# Antibody contacts on a glutaredoxin surface

This site on glutaredoxin poses a problem of mixed chemistry. Its loops expose leucine and proline side chains, while the neighboring helices present histidine, arginine and lysine. A binder has to cover nonpolar surface while accommodating the polar and charged groups beside it.

Target sequence: MQPVEIYSSPLCGFCHAAKRLLKQKGVNFSEINVLAQPARKSEMLKRANGRHTVPQIFVGKTHVGGYDELSALERAGKLDALLGK

Starting antibody Fv: VH: EVQLQESGPSLVKPSQTLSLTCSVTGDSVLNIVLSWIRKFPGNKLEYMGYISYDGDTYYHPSLKSRISITRDTSKNQHYLQLSSVTTEDTATYYCANGKLEYWGEGTLVTVSA VL: DIVLTQSPATLSVTPGDSVSLSCRASQSILSSLHWYQQKSHESPRLLIKYATTLQSGIPSRFSGSGSGTDFTLSINSVETEDFGMYFCQQDYTLPLTFGGGTKLEIK

Predicted structure:
């Protein structure tokens, strides 16, 4: 299974939605809280090609994007394959 | 559409506990982060804290000894309690989502002897 | 705590004028700066998020610019419904903080 990382904020509703979807898929993920660690926001900007909003989700080396992109993969039936299930 | 509405007493005596309710319609409290903000006379806004989806809270350090933010998922409501109030706590109190995109109408609370 | 300093405190204009409101952060907050309007007896209304993104339903005469520490809200051709208070707010780090506000009033 590919490692999953999510850049998030406790203030972000879509971050919660993204984490809930990943949990429903039975996926363990690493969470990087950019509100608690503001320095990690610069890291996210570099990895996400300048995107400054949360969530930003990575599966292995693949940048999925935010919740819209994650949920679109789920609706298309492609998320399980990406996760390596 | 999510709507927020504050309710509670408009007058509180010094040393008492201010208790406010934020009622949520159009979504579940399990799907939103709820923040409390107050606006003092003179237009100063102060962020008070939040309660997250899983019940975790954050409180502004200046309030942490006096503030409690809780929720009742069966009533779809959030609550603010602020103990040991003084006249300096007179303000309009708002609830809003975590990112402060939508706000309640606000409720004026006056602390007076 | 990140201090947001808004200037001017009061801006008196005639409808049709174009104006700029300033917000300066005490440290870099990247683009984590949001603009609100609040009219008398109303709750705050989000206008601009992330420094430059116009919130849905907000007239295009409103725009935002800046990053880092210096931010500007611009209103092109002020209308009578635009008079009121304007606040900037940051969510780069906790606690969330607001600027002191700029009052936009009729000359």
């Amino acid at each position: 299974m590919q490692p999953v990382e999510i850049y998030s904020s406790p203030l972000c509703g879509f971050c919660h939605a993204a984490k809930r979807l990943l949990k429903q898929k039975g996926v363990n993920f690493s969470e990087i809280n950019v509100l608690a660690q503001p320095a990690r926001k610069s890291e996210m900007l570099k990895r996400a090609n300048g995107r400054h909003t949360v969530p930003q989700i990575f599966v292995g080396k693949t940048h999925v994007g935010g919740y819209d992109e994650l949920s679109a993969l789920e609706r298309a039936g492609k998320l399980d394959a990406l996760l390596g299930k | 559409e999510v709507q927020l509405q504050e309710s509670g007493p408009s007058l509180v005596k010094p040393s008492q506990t201010l208790s406010l309710t934020c009622s949520v319609t159009g979504d579940s409290v399990l799907n939103i982060v709820l923040s409390w903000i107050r606006k003092f006379p003179g237009n100063k806004l102060e962020y008070m804290g939040y309660i997250s989806y899983d019940g975790d809270t954050y409180y502004h350090p200046s309030l942490k000894s006096r503030i409690s933010i809780t929720r009742d998922t069966s009533k779809n409501q959030h609550y603010l309690q602020l103990s040991s109030v003084t006249t300096e706590d007179t303000a309009t109190y708002y609830c809003a989502n975590g990112k402060l995109e939508y706000w309640g109408e606000g409720t004026l609370v006056t602390v007076s002897a | 705590d990140i201090v947001l300093t808004q200037s001017p405190a009061t801006l008196s204009v005639t409808p049709g004028d174009s104006v700029s409101l300033s917000c300066r952060a005490s440290q870099s907050i990247l683009s984590s700066l949001h603009w609100y309007q609040q009219k008398s007896h109303e709750s705050p209304r989000l206008l601009i998020k992330y420094a430059t993104t116009l919130q849905s339903g907000i007239p295009s005469r409103f725009s935002g610019s800046g990053s880092g520490t210096d931010f500007t809200l611009s209103i092109n051709s002020v209308e009578t419904e635009d008079f009121g208070m304007y606040f900037c707010q940051q969510d780069y780090t906790l606690p969330l903080t607001f600027g002191g506000g700029t009052k936009l009033e009729i000359k």

All structures and outcomes here come from computation, and none has been checked by experiment. Heavy-chain (HC) and light-chain (LC) residues carry their chain label, and unlabeled residues belong to the target. Numbering is sequential along each chain and follows no antibody scheme.

In the starting model, HC Val33, HC Tyr50, HC Lys99 and LC Leu96 surround target Leu11. CDR-H1 hydrogen-bonds to His16 and Arg20, and LC Ser32 to Lys41. Each design is compared with the working design, the best one so far, and its edits are carried forward only where stated.

## The surroundings of Leu11

Design 1 changes HC Tyr50 to His, LC Tyr92 to Trp and LC Leu96 to Pro, for a large predicted loss. The original side chains cover Pro10 and Leu11, Pro38, and Leu11, respectively. Disturbing the cover of Leu11 from both chains may be responsible, but the new complex cannot be modelled with confidence.

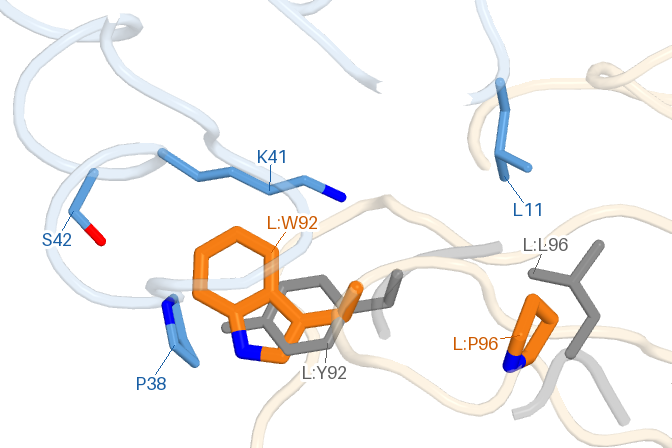
LC Tyr92 to Trp and LC Leu96 to Pro near Leu11, Pro38 and Lys41, with old side chains gray, new ones orange and target residues blue. Each close-up shows one of several predicted models, with close polar atoms joined by dashes; the text goes by what most predictions agree on, which may be fewer bonds.

Design 2, HC Val33 to Leu with HC Gly98 to Ser, is predicted to bind much worse. HC Val33 rests against Leu11, and HC Gly98 in CDR-H3 grazes it. Both edits add bulk where room may be scarce, although no reliable pose is available to show a clash.

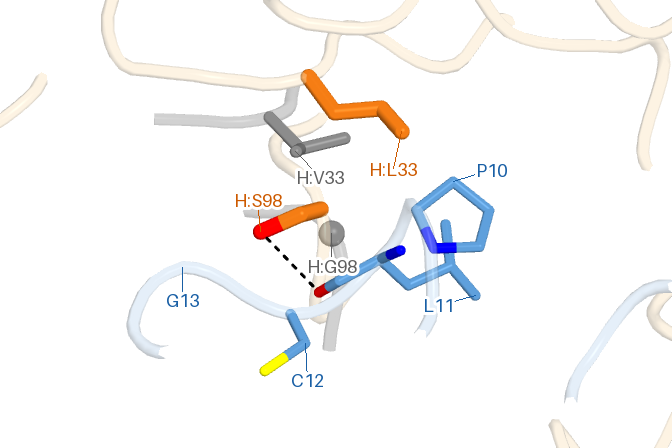
HC Val33 to Leu and HC Gly98 to Ser beside Pro10, Leu11, Cys12 and Gly13.

## The His16 and His52 flanks

Design 3 changes HC Ser52 to Ala and LC Tyr50 to Ile, and is predicted to be harmless. HC position 52 only brushes Pro10 either way. In CDR-L2, the tyrosine lies against His52 and Thr53, whereas the isoleucine just reaches Thr53, suggesting that the ring is dispensable.

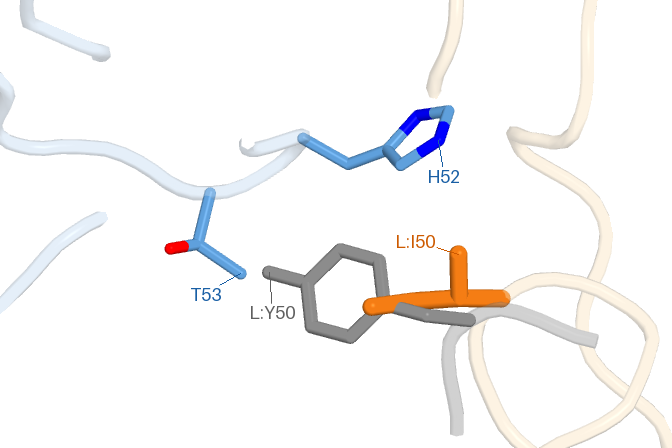
LC Tyr50 to Ile beside His52 and Thr53.

Design 4 combines HC Leu30 to Gln with HC Gly98 to Ala and gives a predicted loss. HC position 30 gives up its backbone hydrogen bond to His16. The new methyl group presses on Leu11 and CDR-L3 gains bonds to the Leu35 backbone, but HC Val33 leaves Leu11 and the hydrogen bonds to Arg20 and Lys41 disappear. Such scattered changes suggest that the whole binder shifts.

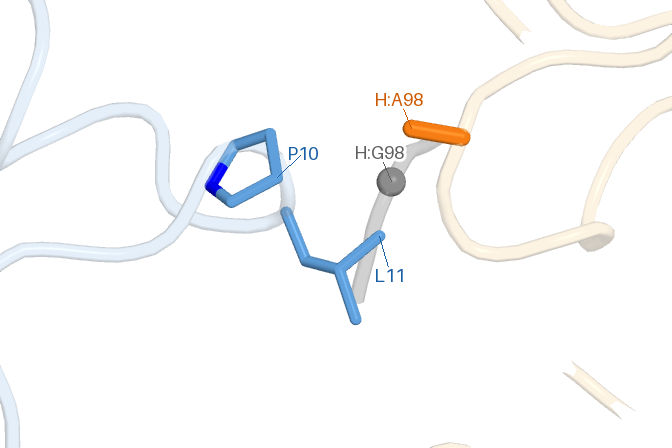
HC Gly98 to Ala beside Pro10 and Leu11.

With HC Leu30 to Ala and LC Tyr50 to Ile, design 5 is predicted to bind about as well as the working design. The isoleucine here keeps contact with both His52 and Thr53. The backbone bond to His16 is again lost, so that loss alone probably does not explain design 4.

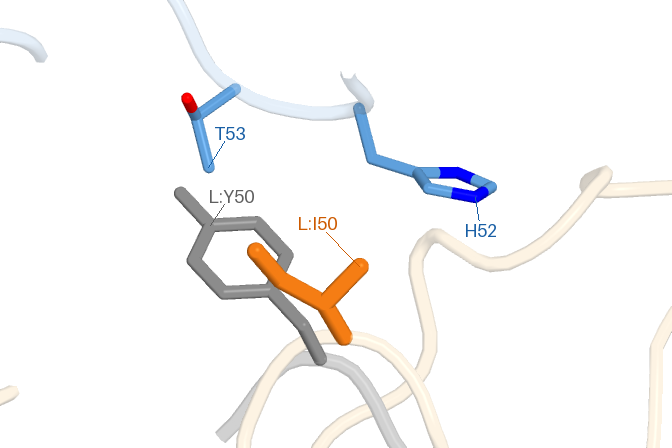
LC Tyr50 to Ile with His52 and Thr53.

Design 6 changes HC Ser52 to Thr and HC Tyr53 to Pro, yielding a predicted gain. The serine only skims Pro10, but the threonine settles against His16, which the proline also contacts in place of the tyrosine. The HC Leu30 backbone gains a hydrogen bond to Arg20. A compact, stiffer CDR-H2 may fit the histidine better, though neither edit is tested alone. Both enter the working design.

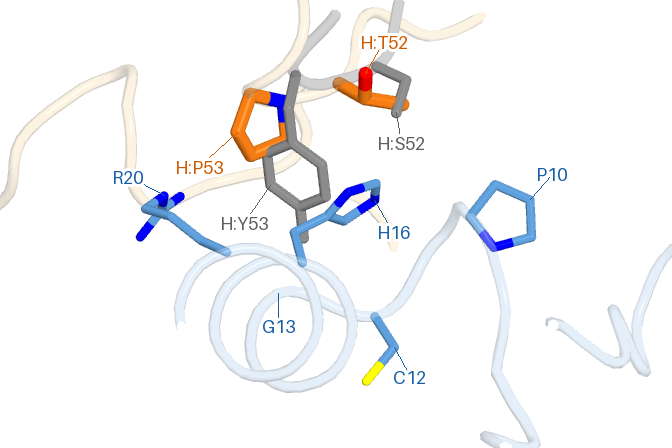
HC Tyr53 to Pro and HC Ser52 to Thr near Pro10, Gly13, His16 and Arg20.

## The stretch from Pro10 to Gly13

Design 7, HC Tyr50 to Thr with HC Gly98 to Tyr, is predicted to be very harmful. The threonine retains Leu11 but not Pro10, which HC Tyr58 now contacts. The new tyrosine lies on Gly13, while HC Lys99 loses Leu11 and the backbone bond to Arg20 breaks. The binder appears to reposition to make room for the ring.

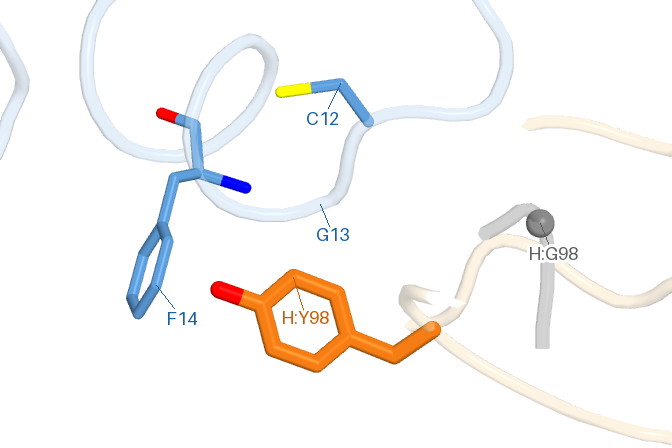
HC Gly98 to Tyr near Cys12, Gly13 and Phe14, with the old binder laid onto the new pose.

Design 8 pairs HC Asn31 to Glu with HC Gly98 to Tyr and brings a large predicted loss. The asparagine lightly touches Gly13 and Arg20, so a glutamate could in principle pair with the arginine. No dependable pose emerges, and the shared tyrosine edit prevents a separate verdict on the charge.

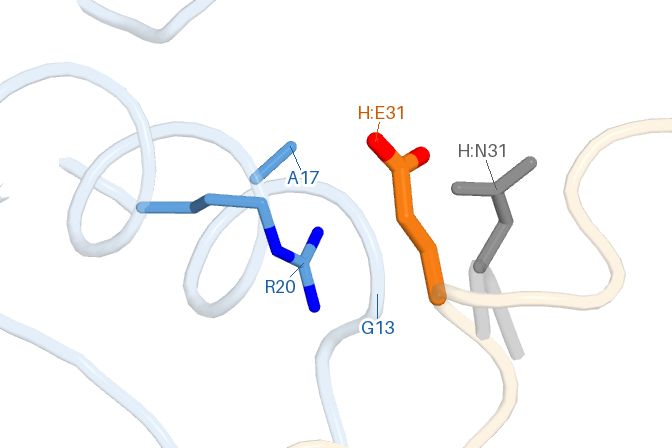
HC Asn31 to Glu near Gly13, Ala17 and Arg20.

Design 9 changes HC Tyr50 to Ile and HC Gly98 to Val, and is predicted to bind far worse. The isoleucine misses Pro10 and scarcely reaches Leu11. The valine and LC Asp91 now contact Leu11, while HC Lys99 loses it. These new contacts seem a poor substitute for a broad ring spanning Pro10 and Leu11.

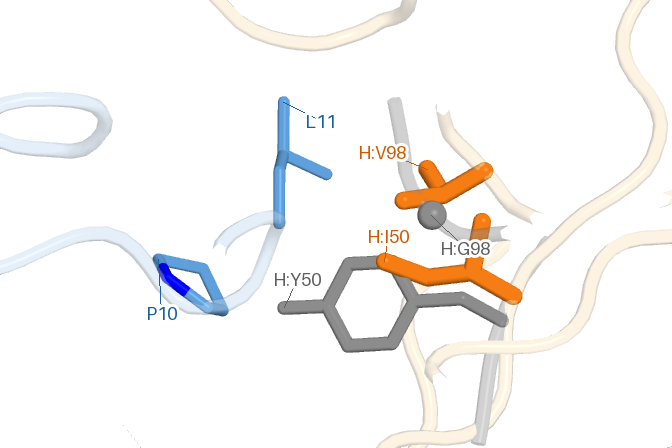
HC Tyr50 to Ile and HC Gly98 to Val beside Pro10 and Leu11.

## The helical faces and adjoining loops

Design 10 changes HC Asn31 to Val, HC Lys99 to Gly and LC Tyr92 to Asp, with no predicted change overall. The aspartate trades the tyrosine's contact with Pro38 for a salt bridge to Lys41, and CDR-H1 reaches Gly13 and Phe14. However, the valine makes no lasting contact, the glycine only grazes Leu11, and the backbone bond to Arg20 is lost. These effects may cancel.

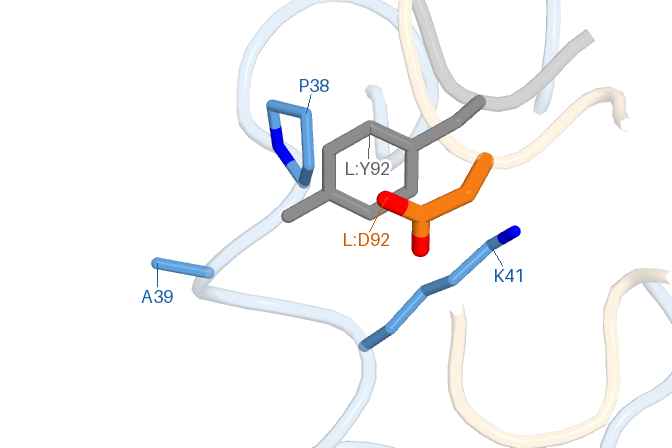
LC Tyr92 to Asp near Pro38, Ala39 and Lys41.

Design 11, HC Pro53 to Asn with LC Thr93 to Trp, is predicted to be harmful. The asparagine still contacts His16, and the tryptophan covers Pro38, which the threonine only brushes. The backbone bond to Arg20 disappears, but it does so without net cost in design 10. The contacts leave this result unexplained, though lost proline rigidity may contribute.

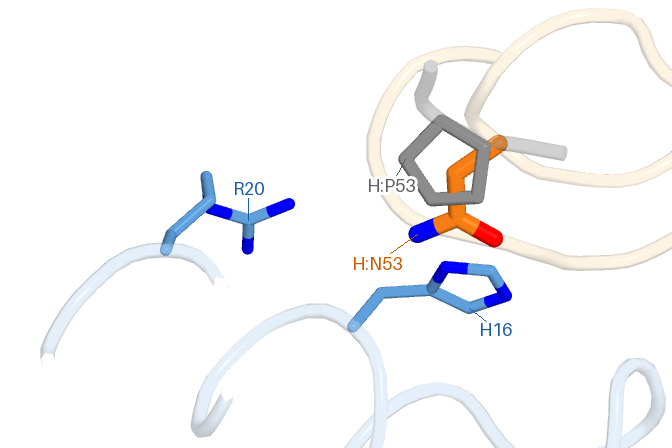
HC Pro53 to Asn beside His16 and Arg20.

Design 12 changes HC Asn31 to Phe, HC Ile32 to Phe and LC Ser31 to Ala, and is predicted to bind better. HC Phe31 replaces a glancing contact with a ring laid across His16, Ala17 and Arg20, a surface offering flat and aliphatic groups to pack against. The other edited positions make no steady target contact, so this ring is the likeliest contributor, though it is not isolated. The gain comes despite losing the backbone bond to Arg20 and loosening HC Lys99 from Leu11. All three edits are carried forward.

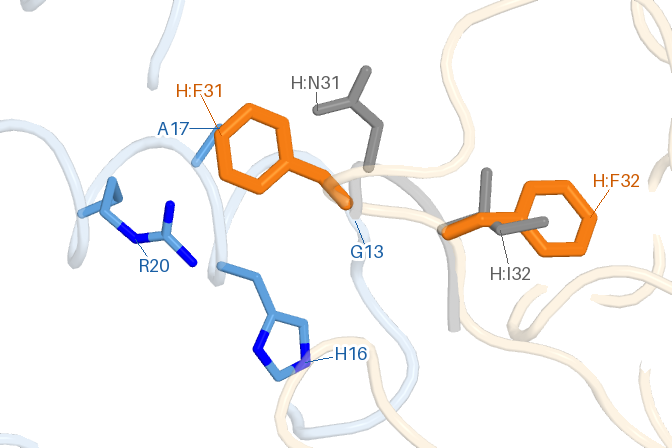
HC Asn31 to Phe and HC Ile32 to Phe near Gly13, His16, Ala17 and Arg20.

Design 13 combines HC Asp54 to Ser with HC Gly98 to Ser, for a large predicted loss. HC position 54 loses light contact with His16 and Arg20, along with a negative charge that may suit them. HC Ser98 packs against Leu11 and hydrogen-bonds to its backbone, yet the design fares like the others that replace this glycine.

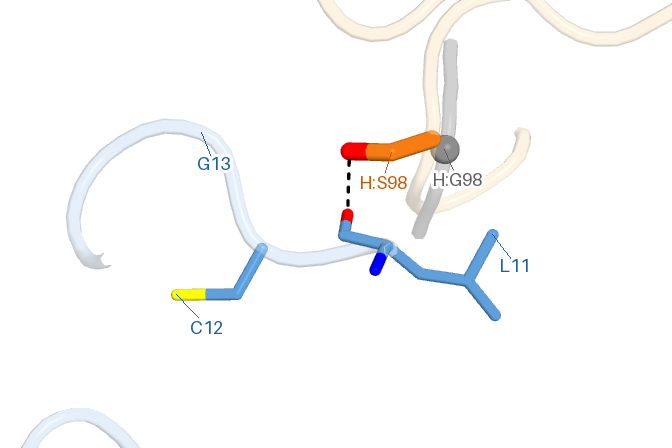
HC Gly98 to Ser beside Leu11, Cys12 and Gly13.

Design 14 changes HC Phe31 to Val, HC Thr52 to Ser and HC Lys99 to Gly, and is predicted to be harmless. The valine keeps Ala17 and Arg20 but loses His16, the serine eases away from His16, and the glycine gives up a faint contact with Cys12. A smaller nonpolar group may therefore suffice at HC position 31, unless removing the lysine offsets a cost.

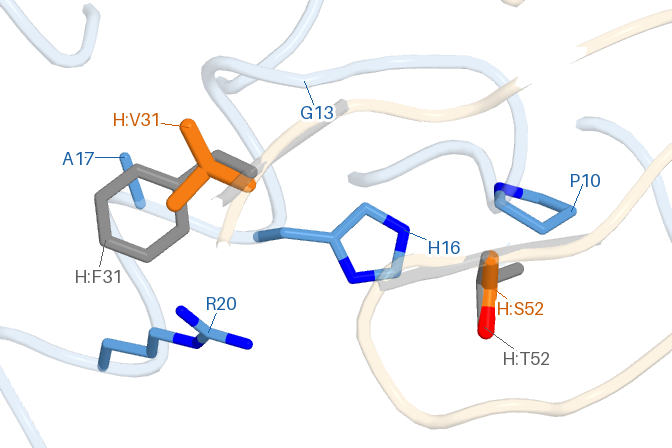
HC Phe31 to Val and HC Thr52 to Ser near Gly13, His16, Ala17 and Arg20.

## From Leu11 to Leu35 and Lys41

Design 15 changes HC Gly98 to Ala, LC Ser32 to Ala and LC Asp91 to Trp, and is predicted to bind much worse. HC Ala98 presses on Leu11, LC Ala32 cannot hydrogen-bond to Lys41, and the tryptophan merely skims Leu35. HC Phe31 also loses Ala17 and Arg20, suggesting a disturbance across the interface.

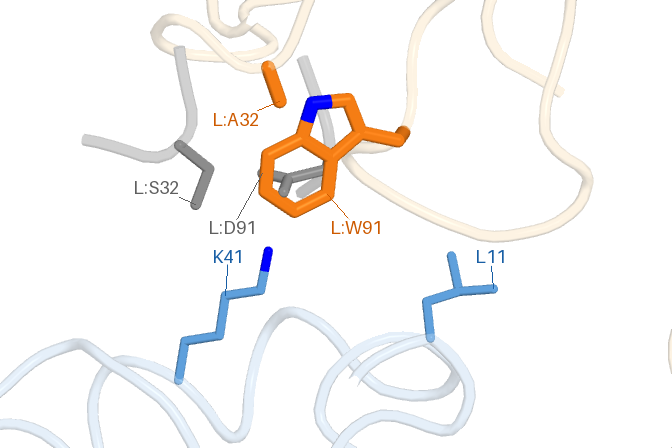
LC Asp91 to Trp and LC Ser32 to Ala near Leu11 and Lys41.

Design 16, HC Leu30 to Ser with HC Lys99 to Glu, is predicted to be helpful. The serine gives up the leucine's marginal contact with Arg20. The glutamate packs against Leu11 and Cys12, which the lysine only grazes. Closer packing or the charge reversal may explain the gain, although no salt bridge appears and neither edit is isolated. Both join the working design.

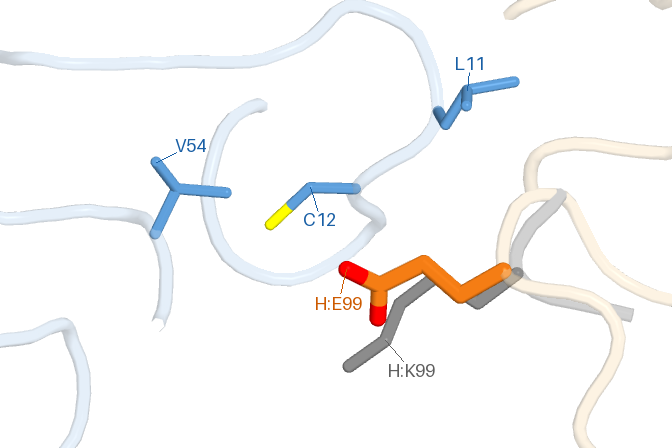
HC Lys99 to Glu beside Leu11, Cys12 and Val54.

Design 17 changes LC Ser32 to Gly and LC Leu94 to Lys, giving a predicted loss. The hydrogen bond to Lys41 disappears, as in design 15, while LC Leu30 gains contact with Ser42. The lysine still lies against Leu35 but brings a charge to a nonpolar contact. Either edit could be responsible.

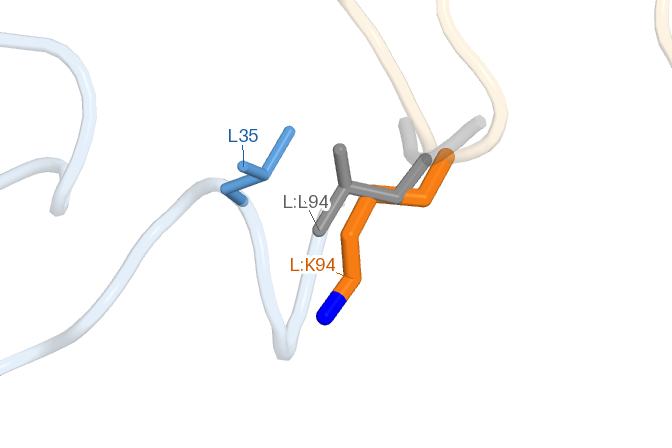
LC Leu94 to Lys beside Leu35.

## The complete interface

Design 16 is the best overall, combining the edits of designs 6, 12 and 16. It is predicted to bind far better than the starting antibody, and its interface is modelled with confidence.

Final sequence: VH: EVQLQESGPSLVKPSQTLSLTCSVTGDSVSFFVLSWIRKFPGNKLEYMGYITPDGDTYYHPSLKSRISITRDTSKNQHYLQLSSVTTEDTATYYCANGELEYWGEGTLVTVSA VL: DIVLTQSPATLSVTPGDSVSLSCRASQSILASLHWYQQKSHESPRLLIKYATTLQSGIPSRFSGSGSGTDFTLSINSVETEDFGMYFCQQDYTLPLTFGGGTKLEIK

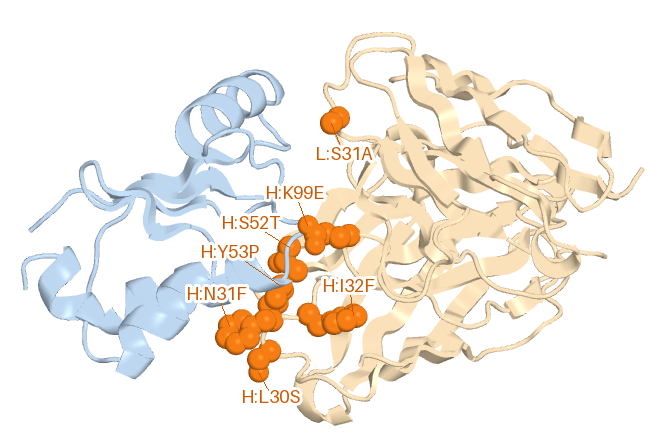
The final complex, with the target pale blue, the binder pale orange and side chains that differ from the start as orange spheres.

The predictions favor close nonpolar cover of Leu11 by HC Val33, HC Tyr50 and LC Leu96, with the tyrosine also spanning Pro10 and HC Glu99 reaching Leu11 and Cys12. On the adjacent helix, they favor compact HC Thr52 and HC Pro53 against His16, and a nonpolar HC residue 31 over Ala17 and Arg20. Elsewhere, the favored arrangement keeps the LC Ser32 hydroxyl and LC Leu30 at Lys41, LC Leu94 on Leu35 and LC Tyr92 on Pro38. HC position 30 accepts small side chains, and LC position 50 accepts isoleucine.

The predictions argue most consistently against any side chain at HC Gly98, even one that adds contacts. They also disfavor replacing HC Tyr50 or removing the LC Ser32 hydroxyl. Because these edits always occur alongside others, each caution rests on a recurring pattern rather than an isolated effect.